# A nanobody against a RidA family protein

Target, a RidA family protein from Pseudomonadota: MGKRRSIDVEGFSHGANPIPAASRVGNIVMTGGVSGLDPATQTIPPDAAEQCRLMFANLRRILEAAGTSPDDVVKVTVWIRNQKVREVINPQWLAMFPNAASRPARHTLLNENLAGSLLIQCDAMAVITAG

Starting binder, a nanobody (VHH): EVQLVESGGGTVQPGGSLRLSCEVSGTIFSLYEMGWDRQAPGKQRELVATISTRGITFYADSVKGRFAISRDKDKNTVYLEMNNLKPEDTAVYYCDVSDVRDPDIFGGTSWGQGTQVTVSS

A model of the two together, with the target as the first chain:
Amino acid sequence: MGKRRSIDVEGFSHGANPIPAASRVGNIVMTGGVSGLDPATQTIPPDAAEQCRLMFANLRRILEAAGTSPDDVVKVTVWIRNQKVREVINPQWLAMFPNAASRPARHTLLNENLAGSLLIQCDAMAVITAG
Amino acid sequence: EVQLVESGGGTVQPGGSLRLSCEVSGTIFSLYEMGWDRQAPGKQRELVATISTRGITFYADSVKGRFAISRDKDKNTVYLEMNNLKPEDTAVYYCDVSDVRDPDIFGGTSWGQGTQVTVSS
């Protein structure tokens, strides 16, 4: 039986902090904070919709590195800097989770103190059921 | 260690202008997103503007169109040009830094002493 394993993904770090992109124990995966960081430039785009698009793309990359996929996601927690940012979520949410009978739970929370220019970030929990 | 020195505050009439400066020490200037926060008495700090290492800017809705942020690598300095100032802009303004690669709590922020801006008739 597998012990806890840290999942590192190129382009996603917590700077100098020793925090992996995700952690996995057996069939359970939990991500750290996931933002709209452009992994090629290490910058955050200013547009909220673009940050959100990248955030979901980054989430997918992290889940795949952990050996899972969006299909195994049980919960996504989303943090937004202000209420206007909420409007950019559903287009990306529906694209990643198109089947209404098979969507993860979601909780969207306000946090005016997100780092720097971040308007949105998330974290996710996945449970691998195919094994 | 990061050291940030803010200057340029003062008292102006509504509609006036001020230019804030933040002199940044060390290697952090070229590596981190730089920004300005402000805090009025009894209020929480709020983000005003940021500028990335590639010059990408962000502004709070309350200041968009009136404030402009810039950075000068030759002087290790970040500027905030504030135009058409309003009484609600009265606050202590702080220069800060963020490592936006780390979305965990506070992202590596450092603050100086701040500079007072007062907009009064």

Numbering runs sequentially along each chain and follows no antibody scheme. All structures and binding effects here are computed, not measured, and may be mistaken.

The site consists mostly of target loops, around residues 13–19, 33–46 and 111–119, with W79 and Q121 on strands. In the starting binder, E33 of CDR1 hydrogen-bonds to target S117, and CDR2 rests against target T41, T43, P46 and the stretch from G116 to L119. CDR3 spans the site from target I44 to H14, N17, I19 and Q121. Each variant is built on the running best, initially the starting binder, and compared with it. Substitutions are always in the binder.

## CDR2 and CDR3 along the target loops

T50D with S98E ranks far lower. Both original side chains meet target G116: T50 lies against it and S98 hydrogen-bonds to its backbone. The variant has no reliable pose. Two carboxylates may be costly to bury beside an uncharged loop, though their effects cannot be separated.

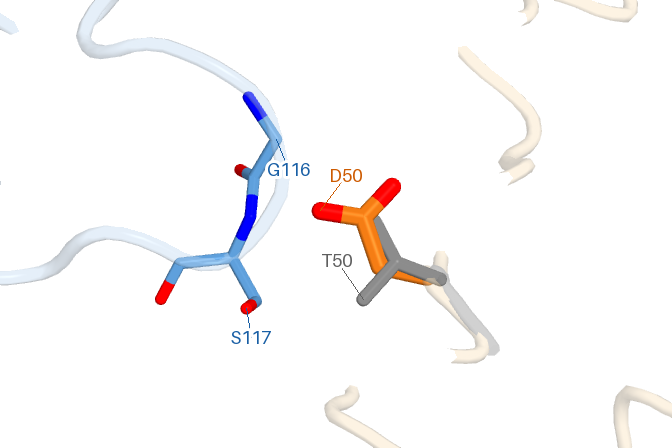
T50D beside target G116 and S117, with the variant laid onto the earlier pose; the old side chain is gray, the new one orange and the target's residues blue. Dashes in these pictures mark polar contacts in a single prediction; the text follows the consensus of the predictions, so the two can differ.

I105P is predicted to be harmless but no improvement, so it is not kept. I105 has no stable partner, and the proline only grazes target N113. Binder F106 gains a backbone hydrogen bond with that asparagine, while binder S98 loses its bond to target G116. These and several packing changes may cancel out.

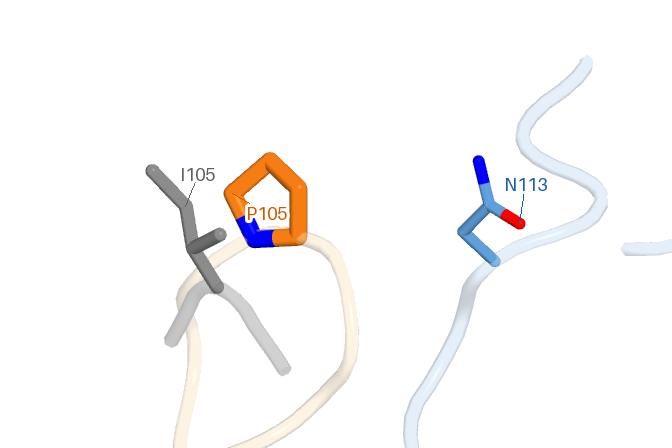
I105P with target N113.

D99N ranks worse. The CDR3 aspartate only brushes target G15 and A16, yet with asparagine the binding pose becomes uncertain. Such light contacts do not explain the result; the carboxylate might help shape CDR3 itself.

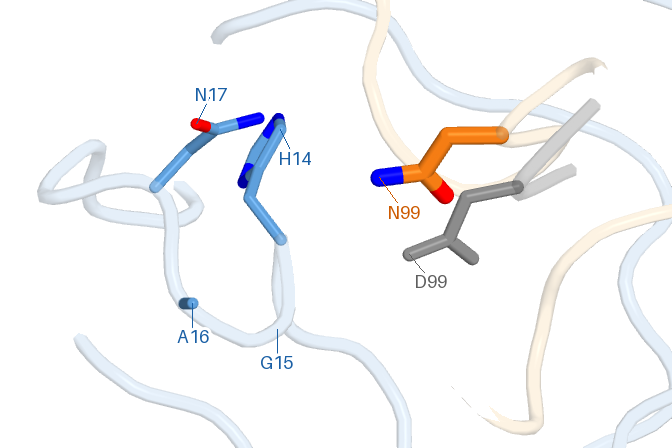
D99N near target H14, G15, A16 and N17.

G107R underperforms in silico. The glycine, also in CDR3, just reaches target A115, and the variant has no dependable placement. Arginine may be too large here, or the loop may need backbone angles that favor glycine.

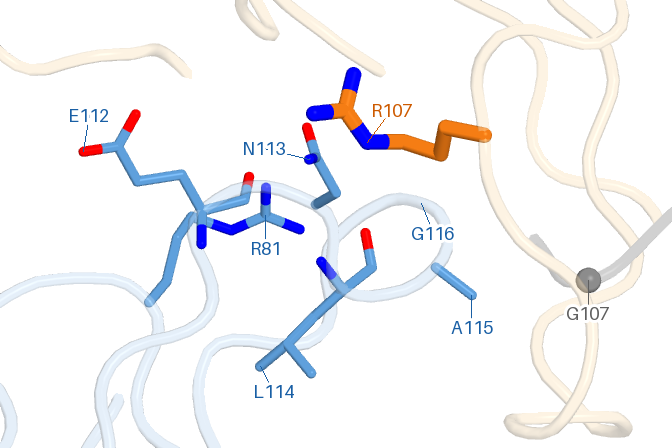
G107R, laid onto the earlier pose, near target R81 and E112 through G116.

D102Q is predicted to be harmful. The aspartate lies against target H14 and hydrogen-bonds to target N17. Glutamine instead packs against target F12 and H14 and bonds to H14 through the backbone. Packing is gained at target A115 and W79 too, but the link to N17 disappears, suggesting that the longer side chain is poorly placed to make it.

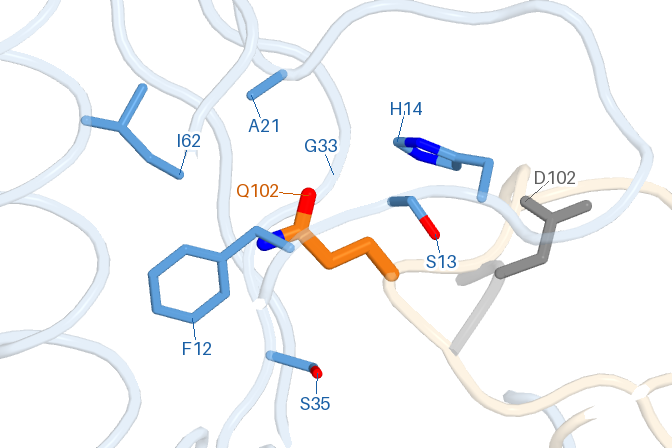
D102Q among target F12, S13, H14 and G33.

## CDR1 and the target loops at S117 and N17

Combining E33D with D102N ranks much lower. Binder E33 hydrogen-bonds to both the backbone and side chain of target S117, while binder D102 engages target H14 and N17. One substitution shortens an acid and the other removes a charge. No trustworthy pose emerges, and this variant alone cannot show which is responsible.

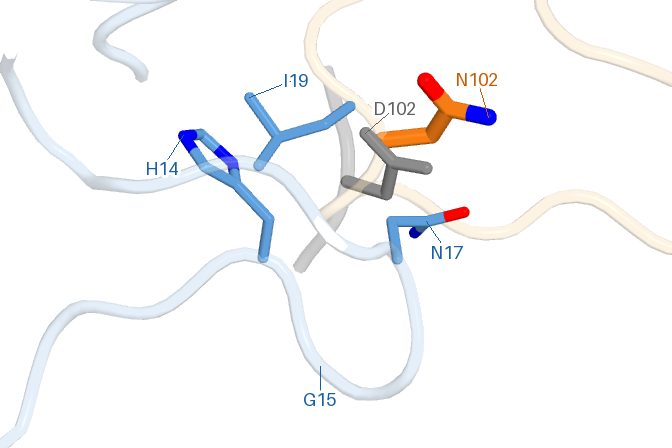
D102N with target H14, G15, N17 and I19.

On its own, E33T ranks far worse. The pose is again unresolved. Threonine is uncharged and much shorter than glutamate, so it probably cannot reproduce the bonds to target S117. Insufficient reach would also fit the preceding variant, which has aspartate here.

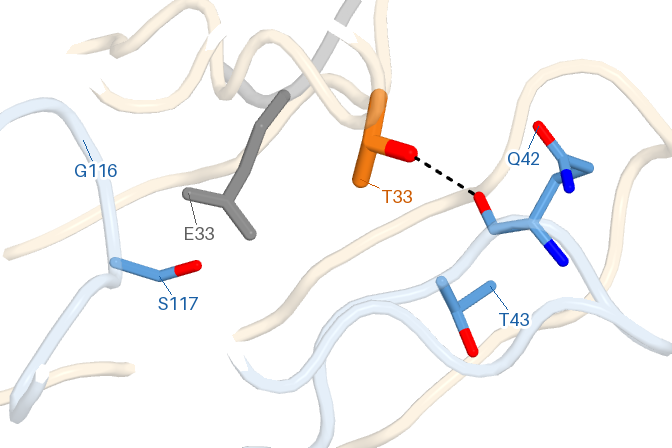
E33T near target Q42, T43, G116 and S117.

## CDR3 positions 102–106

I105P together with F106G outperforms the running best in silico, and both are carried forward. Neither original residue has a lasting target contact. Now P105 packs against the ring of target W79, and G106 lightly touches target N111, N113 and L114.

The pose shifts as well. Framework L47 meets target R81, binder S98 meets target A115, and binder D99 takes over the hydrogen bond to target N17 from binder D102. Packing against target T41 by binder R54, and against target H14 by binder D102, is lost. Since I105P alone is neutral, removing the phenyl ring may let the proline settle onto the tryptophan, but F106G is never tested alone.

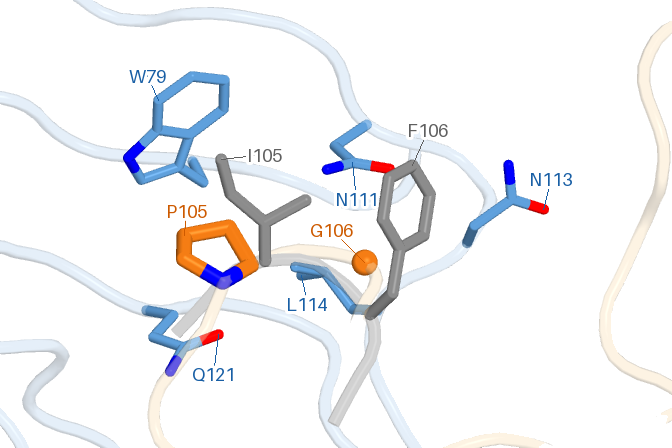
I105P and F106G with target W79, N111, N113, L114 and Q121, the old binder laid onto the new pose.

D102N, now by itself, ranks higher and joins the running best. In the shifted pose, the aspartate merely rests against target N17. Asparagine keeps that packing and adds a hydrogen bond, plausibly because an amide can donate as well as accept while being shorter than glutamine. Binder R101 also gains a bond to the backbone of target S13, and framework D61 forms a salt bridge with target K84. This points toward E33D as the problem in the earlier pair, although the background differs.

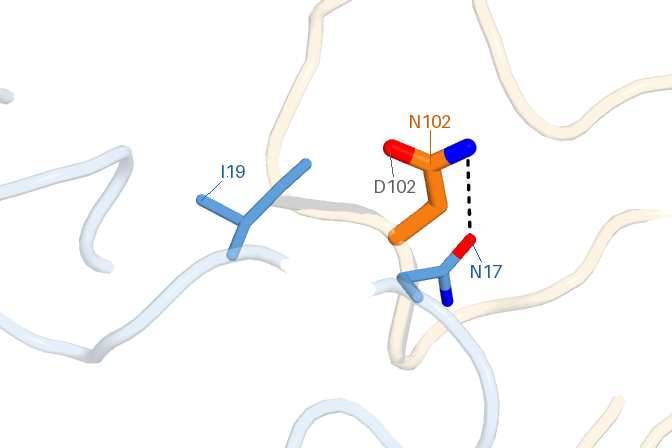
D102N beside target N17 and I19.

The pair E33D and P105R is predicted to be very harmful. It alters both the glutamate bonded to target S117 and the proline lying on target W79, and the variant cannot be placed with confidence. Shortening E33 is again suspect, so the effect of arginine at 105 remains unknown.

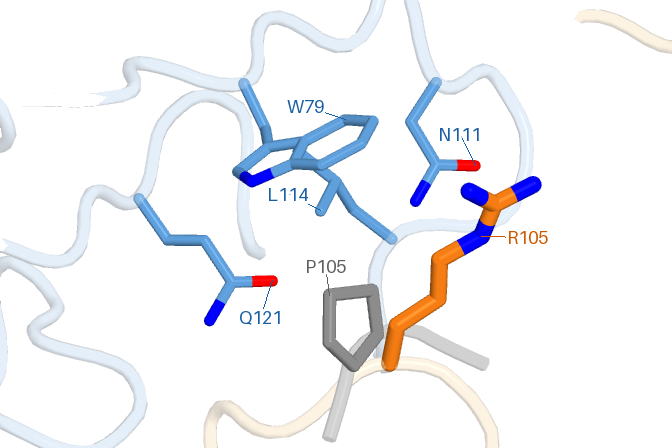
P105R near target W79, N111, L114 and Q121.

G106R ranks far lower. Where glycine skims target N113, arginine packs against it and forms hydrogen bonds, including one between backbones. However, binder P105 leaves target W79, binder S98 loses its packing on target A115, and binder R101 loses its bond to target S13. A bulky residue here seems to gain local contacts at the expense of how the rest of CDR3 sits.

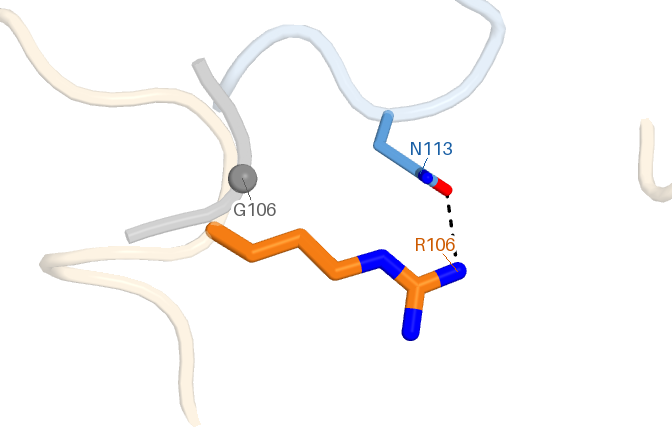
G106R with target N113.

## CDR3 positions 100–103

R101H underperforms by a wide margin in silico. The arginine links two target loops, hydrogen-bonding to the S13 backbone and to Q42 while lying against H14. Histidine packs against target H14 and G15 but makes neither bond, and binder L31 loses touch with target L37. The short ring probably lacks the reach and multiple donors needed to bridge the loops.

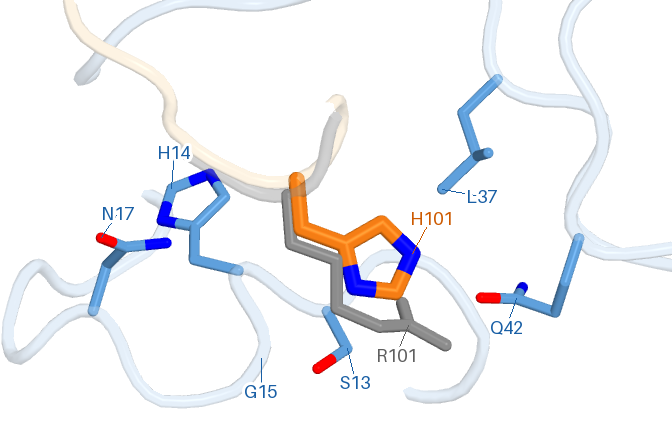
R101H among target S13, H14, G15, L37 and Q42.

V100M is predicted to be helpful and becomes part of the running best. Valine touches only target I44. Methionine keeps that contact and extends to target A115, G116 and L118, so its flexible, nonpolar chain appears to fill space that valine leaves open. Binder P105 adds packing against target Q121, while binder L31 loses its contact with target L37.

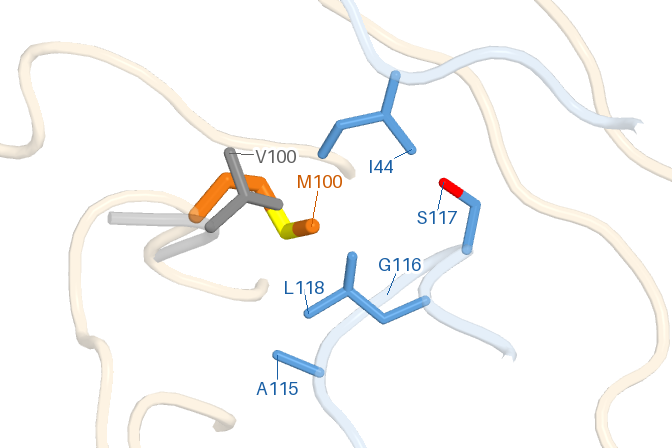
V100M with target I44, A115, G116, S117 and L118.

With P103T, the design ranks much worse. The proline nestles against target H14, I19 and G33, and its backbone hydrogen-bonds to target Q121. Threonine keeps that bond and adds bonds to target H14 and the G33 backbone, but gives up packing on H14 and I19. Binder N102 also loses its bond to target N17, and binder P105 its contact with target Q121. Proline's nonpolar ring and rigid backbone are probably worth more than the added hydrogen bonds.

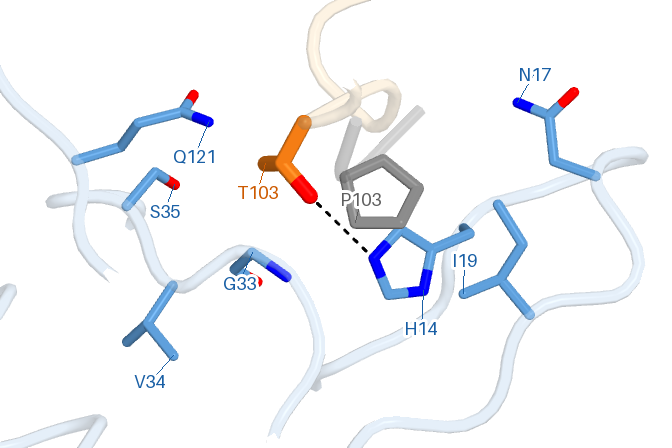
P103T among target H14, N17, I19, G33 and Q121.

## CDR2 beside target residues 41–43

R54H ranks about level with the running best and is not adopted. Arginine hydrogen-bonds to the backbone of target T41, whereas histidine lies against target Q42 and T43. Binder L31 and F58 pick up packing on target L37 and S117, respectively. The exchange appears roughly even.

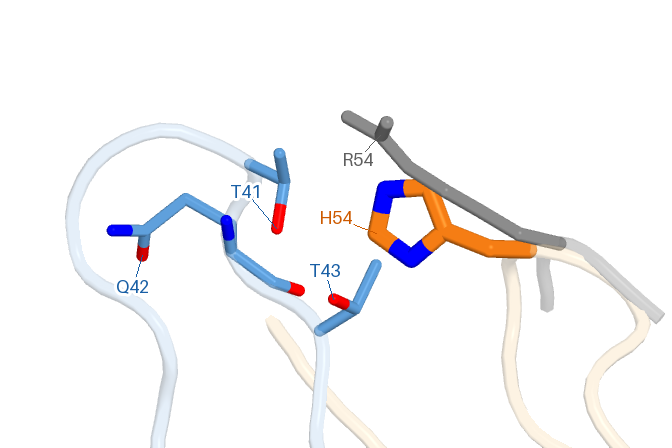
R54H beside target T41, Q42 and T43.

## The interface as a whole

The best design overall carries V100M, D102N, I105P and F106G, all in CDR3. It ranks far higher than the starting binder, and its interface is predicted with confidence.

Final binder: EVQLVESGGGTVQPGGSLRLSCEVSGTIFSLYEMGWDRQAPGKQRELVATISTRGITFYADSVKGRFAISRDKDKNTVYLEMNNLKPEDTAVYYCDVSDMRNPDPGGGTSWGQGTQVTVSS

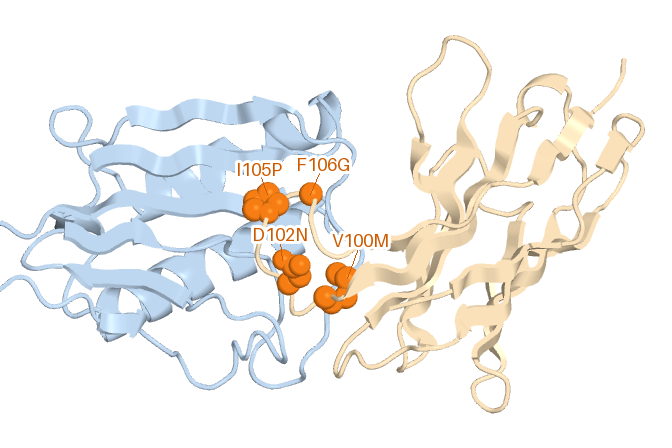
The final complex, with the target pale blue, the binder pale orange and the side chains that differ from the start as orange spheres.

The predictions favor polar side chains of the right length at the target's loops. Binder E33 reaches target S117, binder R101 bridges target S13 and Q42, and binder N102 joins binder D99 in bonding to target N17. Small, uncharged T50 and S98 in the binder sit against target G116.

They also favor close nonpolar packing from CDR3: methionine at 100 between target I44 and L118, proline at 103 against target H14, I19 and G33, and proline at 105 on target W79, paired with glycine at 106. Binder position 54 accepts either arginine or histidine.

The changes to avoid, according to the predictions, are shorter side chains at binder positions 33 and 101, acids at 50 and 98 together, asparagine at 99, glutamine at 102, threonine at 103, and arginine at 106 or 107. Added hydrogen bonds are not expected to improve binding when they displace the contacts that seat the rest of CDR3.